# A nanobody against a GatB/YqeY domain-containing protein

The target was a GatB/YqeY domain-containing protein from Erysipelotrichaceae, possibly a single domain of it: MSFLDTLRKDKMEALKNKDTVKNGVCSLLISAIALKEKEGHAELSDDEAMSYVQKELKQTKEALSLTPADRMDLIEETKRKIEILEAYLPKQMSADELRAAILEILEEKQLERSNKSKGILIKETLARYPGKTDGKAVNQALAQLLK

The starting binder was a nanobody (VHH): QVQLVESGGGLVQAGDSLRLSCAASGRTDDIMAIAWFRQAPGKEREFVAAIEWYLDTTYYADSVRGRFTISKDNAKNTVNLRMNSLKSEDTAIYYCAADTNDDLDFSRNAREYDYWGQGTQVTVSS

Predicted structure:
């Protein structure tokens, strides 16, 4: 069962349960993924589809930070959206796991252990571990390694 | 410390194009995002566009989407804002700003940016 099939199943279950927030999140993700598949004339892999979950999560967290404190209805709804989106992501890598992964990339690509390699390391780590880490975690791990 | 210098502002007519540049220097490895903000007379500073420094993902305010393009020249540590189809509503002082937080992300909120240029005036006559 593809990730898109899972979203479609979850959308229908959310509709049946009258979970309007989850139904809306699933619908938005399905639409974004389906549009991309139409444009590319090919099914997205689960890793490619996962990037849409990460993008939506990032945007939803920003919306939360910009929401006025006196709009508790919007704050609660947005927190629920974040919760739903995070549940679609795999288990997150620890800081130790990230540092080990970055050291492996350094060795494989014979890269200098310095800030000169920072851009390549960021891109490669995020590409290898889709959904399992984020930019903040990767950057924090790099700061420790590139002292 | 990061230093930012804007250039490229000026007086143009509605419908014209203009290119702004933001040259970054100093500890540019610390930059996570570069954003352009603008401030029209009597108004608050508003978000225009941003680019993630390492990931190159771009973001735009709705008022400029499709007309403005942000890009980065890695060789020069310069971020450019190509402004097409300019309108009188685009008249403002344009500022570039750098986010040096430990997050790779961008923000639409000016308070999240640590370093600012001095600004460059863009005036669009009708």
């Amino acid at each position: 069962m593809s990730f898109l099939d899972t979203l479609r199943k979850d959308k229908m279950e959310a509709l049946k349960n009258k979970d309007t927030v989850k139904n809306g999140v699933c619908s938005l993700l399905i639409s974004a993924i389906a549009l991309k598949e139409k444009e590319g004339h090919a099914e997205l892999s689960d890793d490619e589809a996962m990037s849409y979950v990460q993008k939506e999560l990032k945007q939803t967290k920003e919306a939360l930070s910009l929401t006025p404190a006196d709009r508790m209805d919007l704050i609660e709804e947005t927190k629920r959206k974040i919760e739903i989106l995070e549940a679609y992501l795999p288990k997150q890598m620890s800081a130790d796991e990230l540092r080990a992964a970055i050291l492996e990339i350094l060795e494989e690509k014979q890269l200098e252990r310095s800030n000169k390699s920072k851009g390549i390391l960021i891109k490669e780590t995020l590409a290898r571990y889709p959904g399992k880490t984020d930019g903040k975690a990767v950057n924090q791990a790099l700061a420790q390694l590139l002292k | 410390q990061v230093q930012l210098v804007e250039s490229g502002g000026g007086l143009v007519q509605a419908g014209d194009s203009l290119r702004l540049s933001c040259a970054a220097s100093g500890r540019t490895d610390d930059i996570m995002a570069i954003a352009w903000f603008r401030q029209a007379p009597g108004k608050e500073r508003e978000f225009v566009a941003a680019i993630e420094w390492y990931l190159d993902t771009t973001y735009y305010a709705d008022s400029v989407r499709g007309r403005f393009t942000i890009s980065k020249d890695n060789a020069k540590n310069t971020v450019n804002l190509r402004m097409n189809s300019l309108k009188s509503e685009d008249t403002a002082i344009y500022y570039c700003a750098a986010d040096t937080n430990d997050d790779l992300d961008f923000s639409r909120n000016a308070r999240e940016y640590d370093y600012w240029g001095q600004g460059t005036q863009v005036t669009v006559s009708s």

The site was largely helical and rich in lysine. The binder's CDR1 met target Asn115, Lys118 and Asn139, while CDR2 lay against Lys118, Gly119, Ile122, Lys123 and Leu126. CDR3 reached target Lys58, Ile122, Gly135, Lys136, Asn139 and Gln140. Numbering is sequential along each chain, rather than by an antibody scheme.

All structures and binding effects were computed, not measured. Each trial mutated the best binder so far, the incumbent, which stayed in place unless bettered.

## 1. Leu55→Val/Leu104→Asp

Applied to the starting binder, Leu55→Val/Leu104→Asp was predicted to be about binding-neutral. In CDR2, residue 55 moved from target Leu126 to Ile122 and Lys123. In CDR3, residue 104 traded packing on target Ile122, Gly135 and Asn139 for a salt bridge to Lys136 and a backbone hydrogen bond to Asn139. The pose shifted and binder Asp56 lost its salt bridge to target Lys123, so gains and losses may have cancelled.

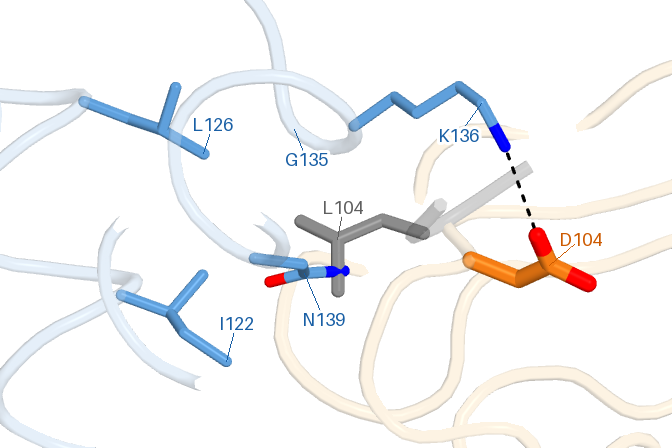
Leu104→Asp near target Ile122, Gly135, Lys136 and Asn139, with the old side chain gray, the new one orange and target residues blue. Here and below, any dashes link polar atoms that lie close in one sampled model; the text counts only contacts that most of the models share.

## 2. Ser107→Thr/Asn109→Gly

With Ser107→Thr/Asn109→Gly introduced, the predicted affinity fell. Neither CDR3 residue had touched the target consistently, yet the variant could not be placed reliably. The contacts offered no explanation, though added branching or flexibility might have disturbed the loop.

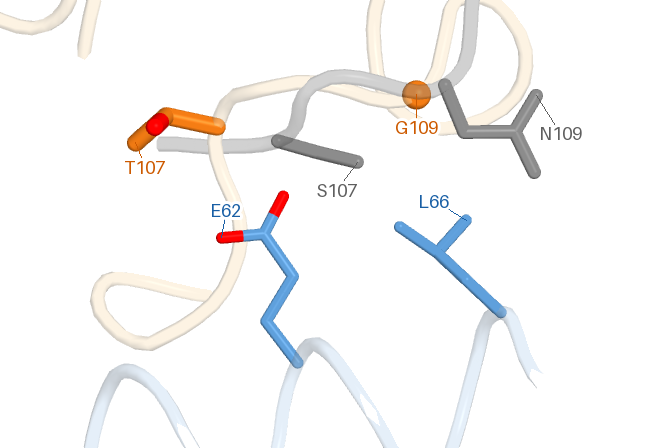
Ser107→Thr/Asn109→Gly, laid onto the earlier pose, near target Glu62 and Leu66.

## 3. Asp29→Pro/Asp105→Tyr

The binder with Asp29→Pro/Asp105→Tyr was expected to bind more avidly, and became the incumbent. CDR1 residue 29 lost its contacts with target Asn115 and Lys118. In CDR3, Tyr105 gave up aspartate's salt bridge to target Lys58 but packed against Lys55, Lys58 and Gly135. Its backbone hydrogen-bonded to Lys58, and its side chain to the Gly135 backbone. An aromatic ring suits lysine's long aliphatic stem, which may explain the gain, although neither mutation was tested alone.

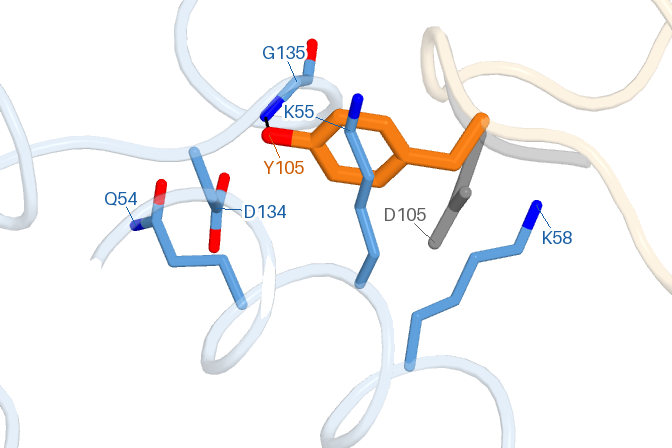
Asp105→Tyr, with the old binder laid onto the new pose, near target Lys55, Lys58 and Gly135.

## 4. Tyr105→Gly/Arg111→Lys

Applied to the incumbent, Tyr105→Gly/Arg111→Lys disfavored binding in the model. Gly105 only grazed target Lys58, forfeiting tyrosine's packing and hydrogen bonds. CDR3 residue 111 lost a marginal contact with target Leu66, so the missing ring seemed the likelier cause.

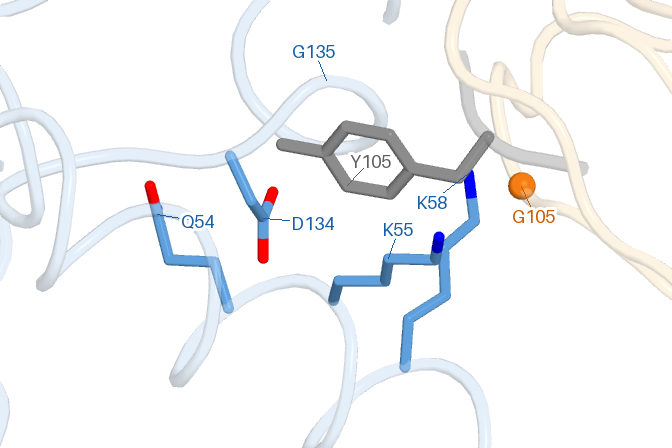
Tyr105→Gly near target Lys55, Lys58 and Gly135.

## 5. Asp103→Asn/Phe106→Tyr

With Asp103→Asn/Phe106→Tyr introduced, the computed affinity declined. In CDR3, Asp103 had formed a salt bridge to target Lys58 and packed on Lys136, while Phe106 had bonded to Lys58 through its backbone and rested on Gln59. No dependable pose emerged. Removing the charge without supplying anything in return may have contributed.

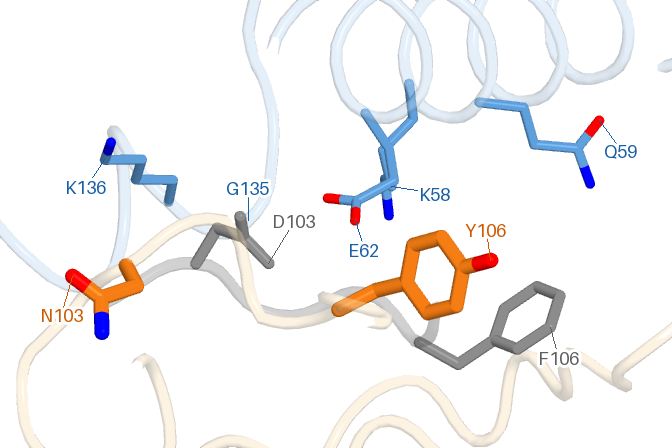
Asp103→Asn/Phe106→Tyr near target Lys58, Gln59 and Lys136.

## 6. Leu55→Met

The binder with Leu55→Met was predicted to bind far less avidly than the incumbent. Leu55 had rested against target Leu126, whereas the variant's placement was uncertain. Methionine is also hydrophobic but longer and more flexible, suggesting that shape mattered here.

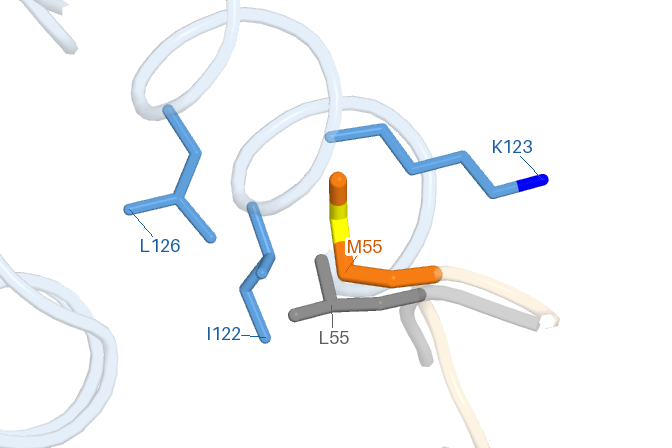
Leu55→Met near target Ile122, Lys123 and Leu126.

## 7. Leu104→Phe/Arg111→Lys

Leu104→Phe/Arg111→Lys was computed to disfavor binding. Leu104 had fitted against target Ile122, Gly135 and Asn139, and Arg111 had brushed Leu66. The variant did not dock convincingly, perhaps because a rigid ring was too bulky for leucine's place.

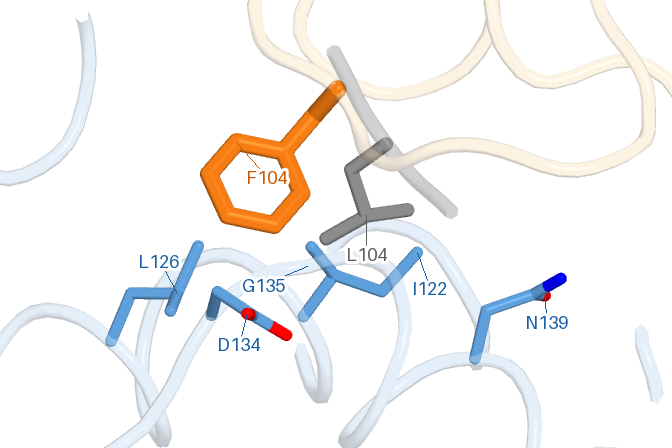
Leu104→Phe near target Ile122, Gly135 and Asn139.

## 8. Asp103→Asn/Tyr105→Phe

With Asp103→Asn/Tyr105→Phe introduced, the predicted affinity dropped. Asn103 lacked the salt bridge to target Lys58 and only skimmed Lys136 and Gln140. Phe105, without a hydroxyl, lost tyrosine's hydrogen bonds and left Lys55 and Lys58 to lie on Gly135, Lys136 and Asn139. Binder Leu104 also lost its packing. The two polar groups may together have held the loop in position.

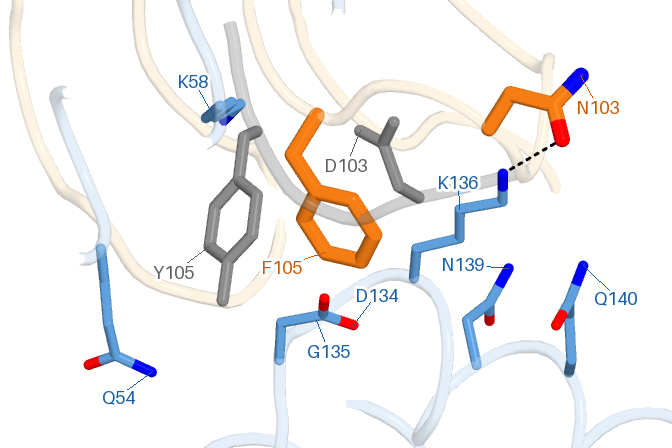
Asp103→Asn/Tyr105→Phe near target Lys58, Gly135, Lys136 and Asn139.

## 9. Leu104→Phe/Glu112→Lys

The binder with Leu104→Phe/Glu112→Lys was expected to bind much less avidly. Glu112 of CDR3 had packed against target Glu62, like charge beside like, so lysine might have seemed a natural partner. No credible complex resulted, however, and the accompanying replacement of Leu104 obscured the effect of reversing the charge.

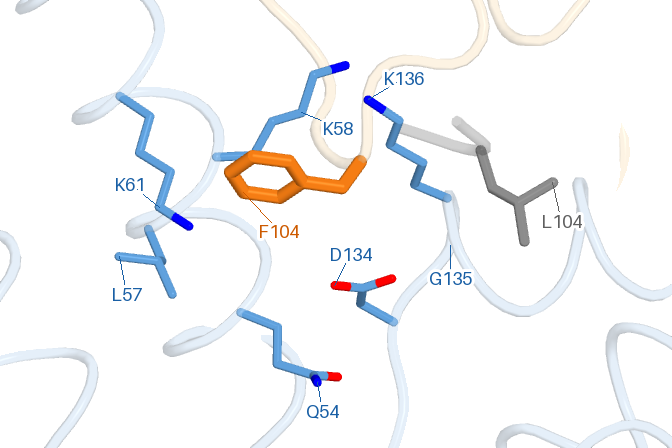
Leu104→Phe, laid onto the earlier pose, near target Lys58, Gly135 and Lys136.

## 10. Leu104→Phe/Phe106→Gly

Applied to the incumbent, Leu104→Phe/Phe106→Gly was predicted to disfavor binding. Residue 104 left target Ile122, Gly135 and Asn139 for Glu62, and residue 106 lost Lys58 and Gln59. Binder Pro29 gained contacts with target Asn115 and Lys118, but these apparently did not compensate for the displaced CDR3.

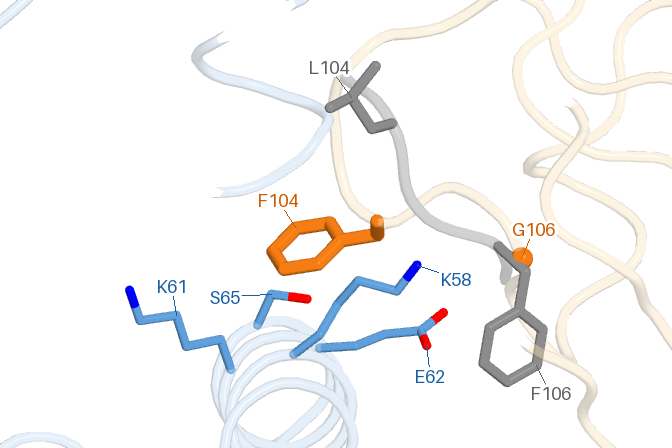
Leu104→Phe/Phe106→Gly, with the old binder laid onto the new pose, near target Lys58 and Glu62.

## 11. Thr58→Asp/Tyr105→Arg

With Thr58→Asp/Tyr105→Arg introduced, the modelled affinity fell, and no pose was well defined. Thr58 of CDR2 had made only glancing contact with target Lys36. Arginine put a positive charge where tyrosine had lain against target Lys55 and Lys58, making repulsion a plausible cause.

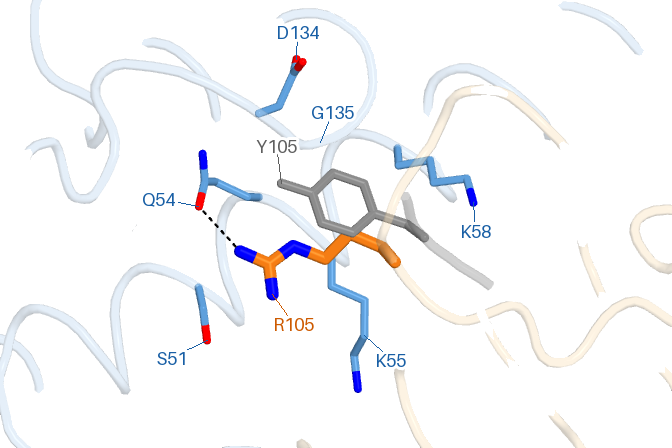
Tyr105→Arg near target Lys55, Lys58 and Gly135.

## 12. Phe106→Gln

The binder with Phe106→Gln was predicted to bind far less avidly, and its position on the target was unresolved. Glutamine could in principle have kept the backbone hydrogen bond to target Lys58. A flexible polar side chain may instead have supported the loop's shape less well than phenylalanine.

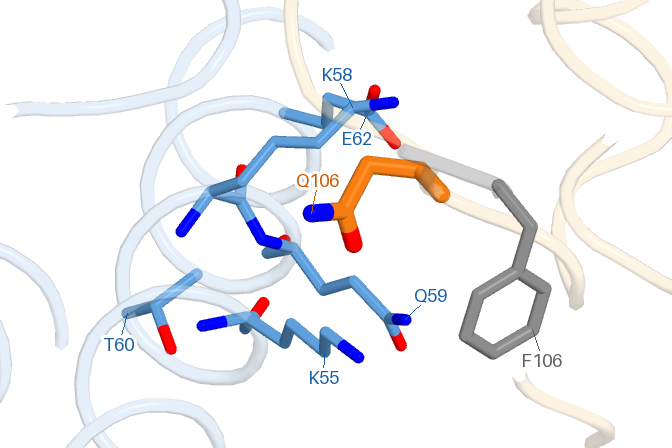
Phe106→Gln, laid onto the earlier pose, near target Lys58, Gln59 and Glu62.

## 13. Leu104→Ile

Applied to the incumbent, Leu104→Ile favored binding in the prediction and was carried forward. Isoleucine kept the contacts with target Ile122, Gly135 and Asn139 and also reached Val138, suggesting a better fit from the same volume branched differently. Binder Asn109 gained a hydrogen bond to target Glu62, although Tyr105 stopped packing on target Lys58.

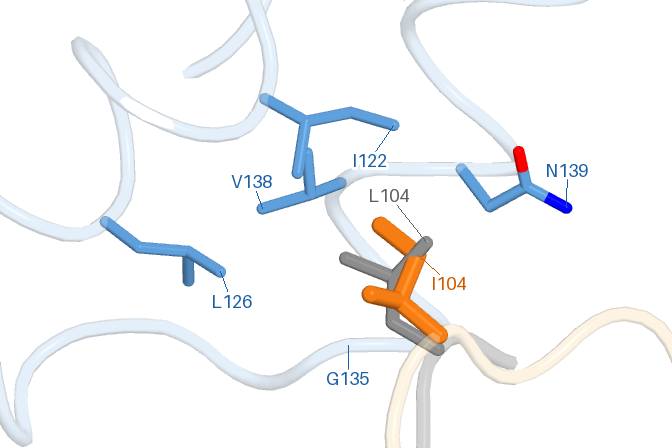
Leu104→Ile near target Ile122, Gly135, Val138 and Asn139.

## 14. Asp103→Met/Phe106→Pro

With Asp103→Met/Phe106→Pro introduced, the predicted affinity rose sharply, giving a new incumbent. The pose shifted. Met103 took over the target patch of Ile122, Gly135, Val138 and Asn139 from Ile104, while binder Asp102 inherited Asp103's salt bridge to target Lys58. Pro106 lost phenylalanine's backbone bond and scarcely met Lys58.

The backbones of binder Thr100 and Asn101 now hydrogen-bonded to target Asn139, although salt bridges to target Lys55 and Lys123 were lost. In effect, part of CDR3 had slid by one residue, preserving its pairing of an acid with a hydrophobe. Proline may have stiffened this arrangement, but the two mutations' contributions could not be separated.

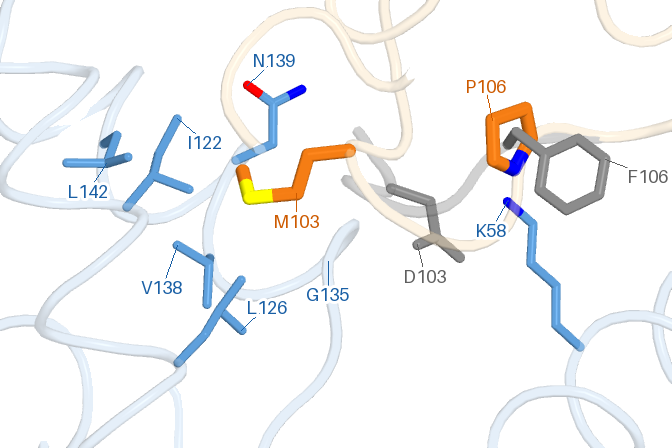
Asp103→Met/Phe106→Pro, with the old binder laid onto the new pose, near target Lys58, Ile122, Val138 and Asn139.

## 15. Tyr54→Ser/Leu55→Val

The binder with Tyr54→Ser/Leu55→Val was expected to bind much less avidly than the incumbent and could not be positioned with confidence. In CDR2, Tyr54 had covered target Lys118, Gly119 and Ile122, and Leu55 had covered Ile122, Lys123 and Leu126. Shrinking both probably removed too much nonpolar contact.

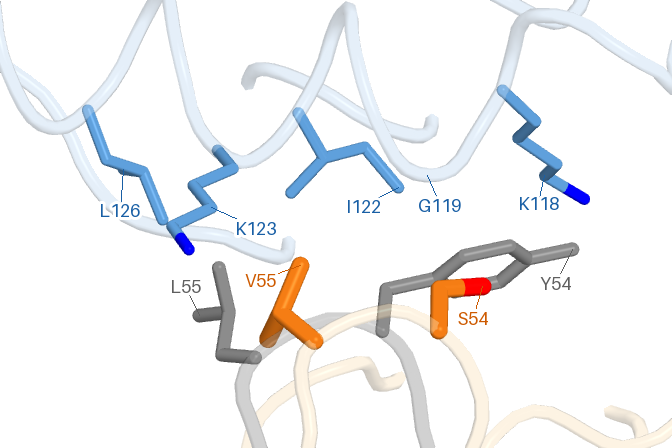
Tyr54→Ser/Leu55→Val near target Lys118, Gly119, Ile122 and Leu126.

## 16. Asp56→Met/Ser107→Thr

Asp56→Met/Ser107→Thr strongly disfavored binding in the model, leaving no trustworthy pose. Asp56 of CDR2 had been only loosely in touch with target Lys123, while Ser107 had hydrogen-bonded to target Glu62. Threonine retained a hydroxyl, so its extra methyl, the lost charge at 56, or both may have been responsible.

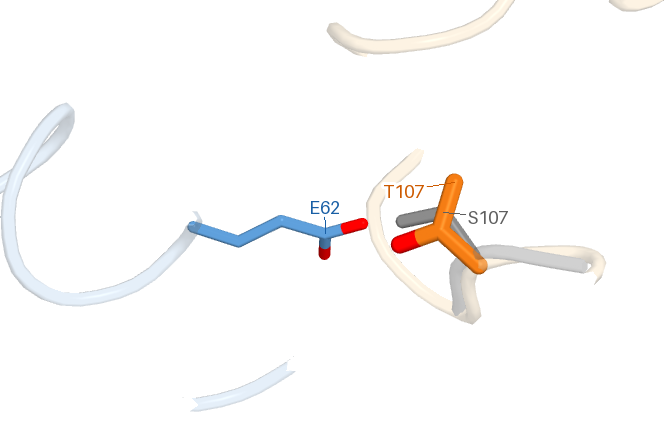
Ser107→Thr, laid onto the earlier pose, near target Glu62.

## 17. Leu55→Pro

With Leu55→Pro introduced, the computed affinity fell steeply, and the binding mode became uncertain. Proline probably could not reproduce leucine's reach across target Ile122, Lys123 and Leu126, and may also have distorted CDR2.

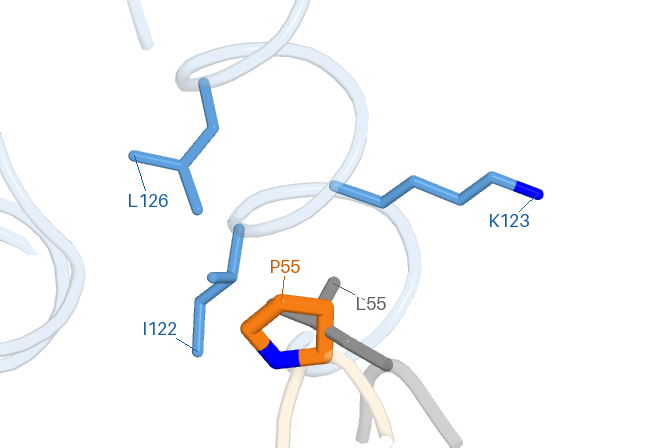
Leu55→Pro near target Ile122, Lys123 and Leu126.

## 18. Ser107→Val

The binder with Ser107→Val was predicted to bind far less avidly, with no reliable placement. Valine could not make serine's hydrogen bond to target Glu62. Since both threonine-containing variants had also fared poorly, branching near the backbone may have been a further liability.

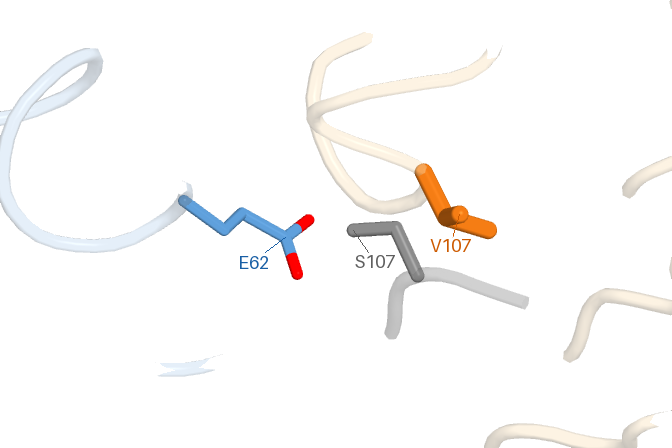
Ser107→Val near target Glu62.

## What the target favored

The best design came from trial 14 and carried Asp29→Pro/Asp103→Met/Leu104→Ile/Asp105→Tyr/Phe106→Pro. Its interface was modelled with confidence, and its predicted binding was far better than the starting binder's.

Its sequence was: QVQLVESGGGLVQAGDSLRLSCAASGRTPDIMAIAWFRQAPGKEREFVAAIEWYLDTTYYADSVRGRFTISKDNAKNTVNLRMNSLKSEDTAIYYCAADTNDMIYPSRNAREYDYWGQGTQVTVSS

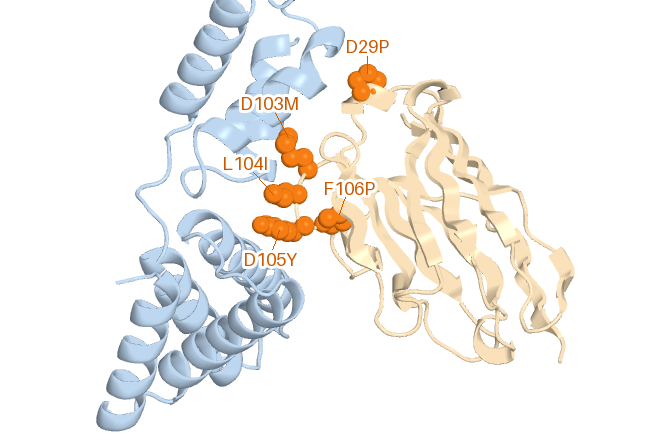
The final complex, with the target pale blue, the binder pale orange and side chains differing from the start shown as orange spheres.

The predictions favored a non-aromatic hydrophobe on the target patch of Ile122, Gly135, Val138 and Asn139, finally supplied by Met103, with Ile104 alongside on Gly135. They favored an acid, finally Asp102, at target Lys58, and backbone hydrogen bonds to Lys58 and Asn139. Tyrosine suited binder position 105, where it packed on target Lys55 and bonded to the backbone of target Ser51.

In CDR2, the models preferred to keep the broad ring of Tyr54 and the branched chain of Leu55 across the target surface from Lys118 to Leu126. Target Glu62 was met by the hydrogen-bond donors Ser107 and Asn109, with the small, unbranched serine apparently hard to replace.

The predictions argued against methionine or proline at binder position 55, glutamine at 106 and valine at 107. Phenylalanine at 104, threonine at 107 and replacements for Tyr105 also looked unfavorable, though they were tested only alongside other mutations. Overall, this lysine-rich target appeared to reward close-fitting side chains and a well-placed CDR3 backbone more than an abundance of salt bridges.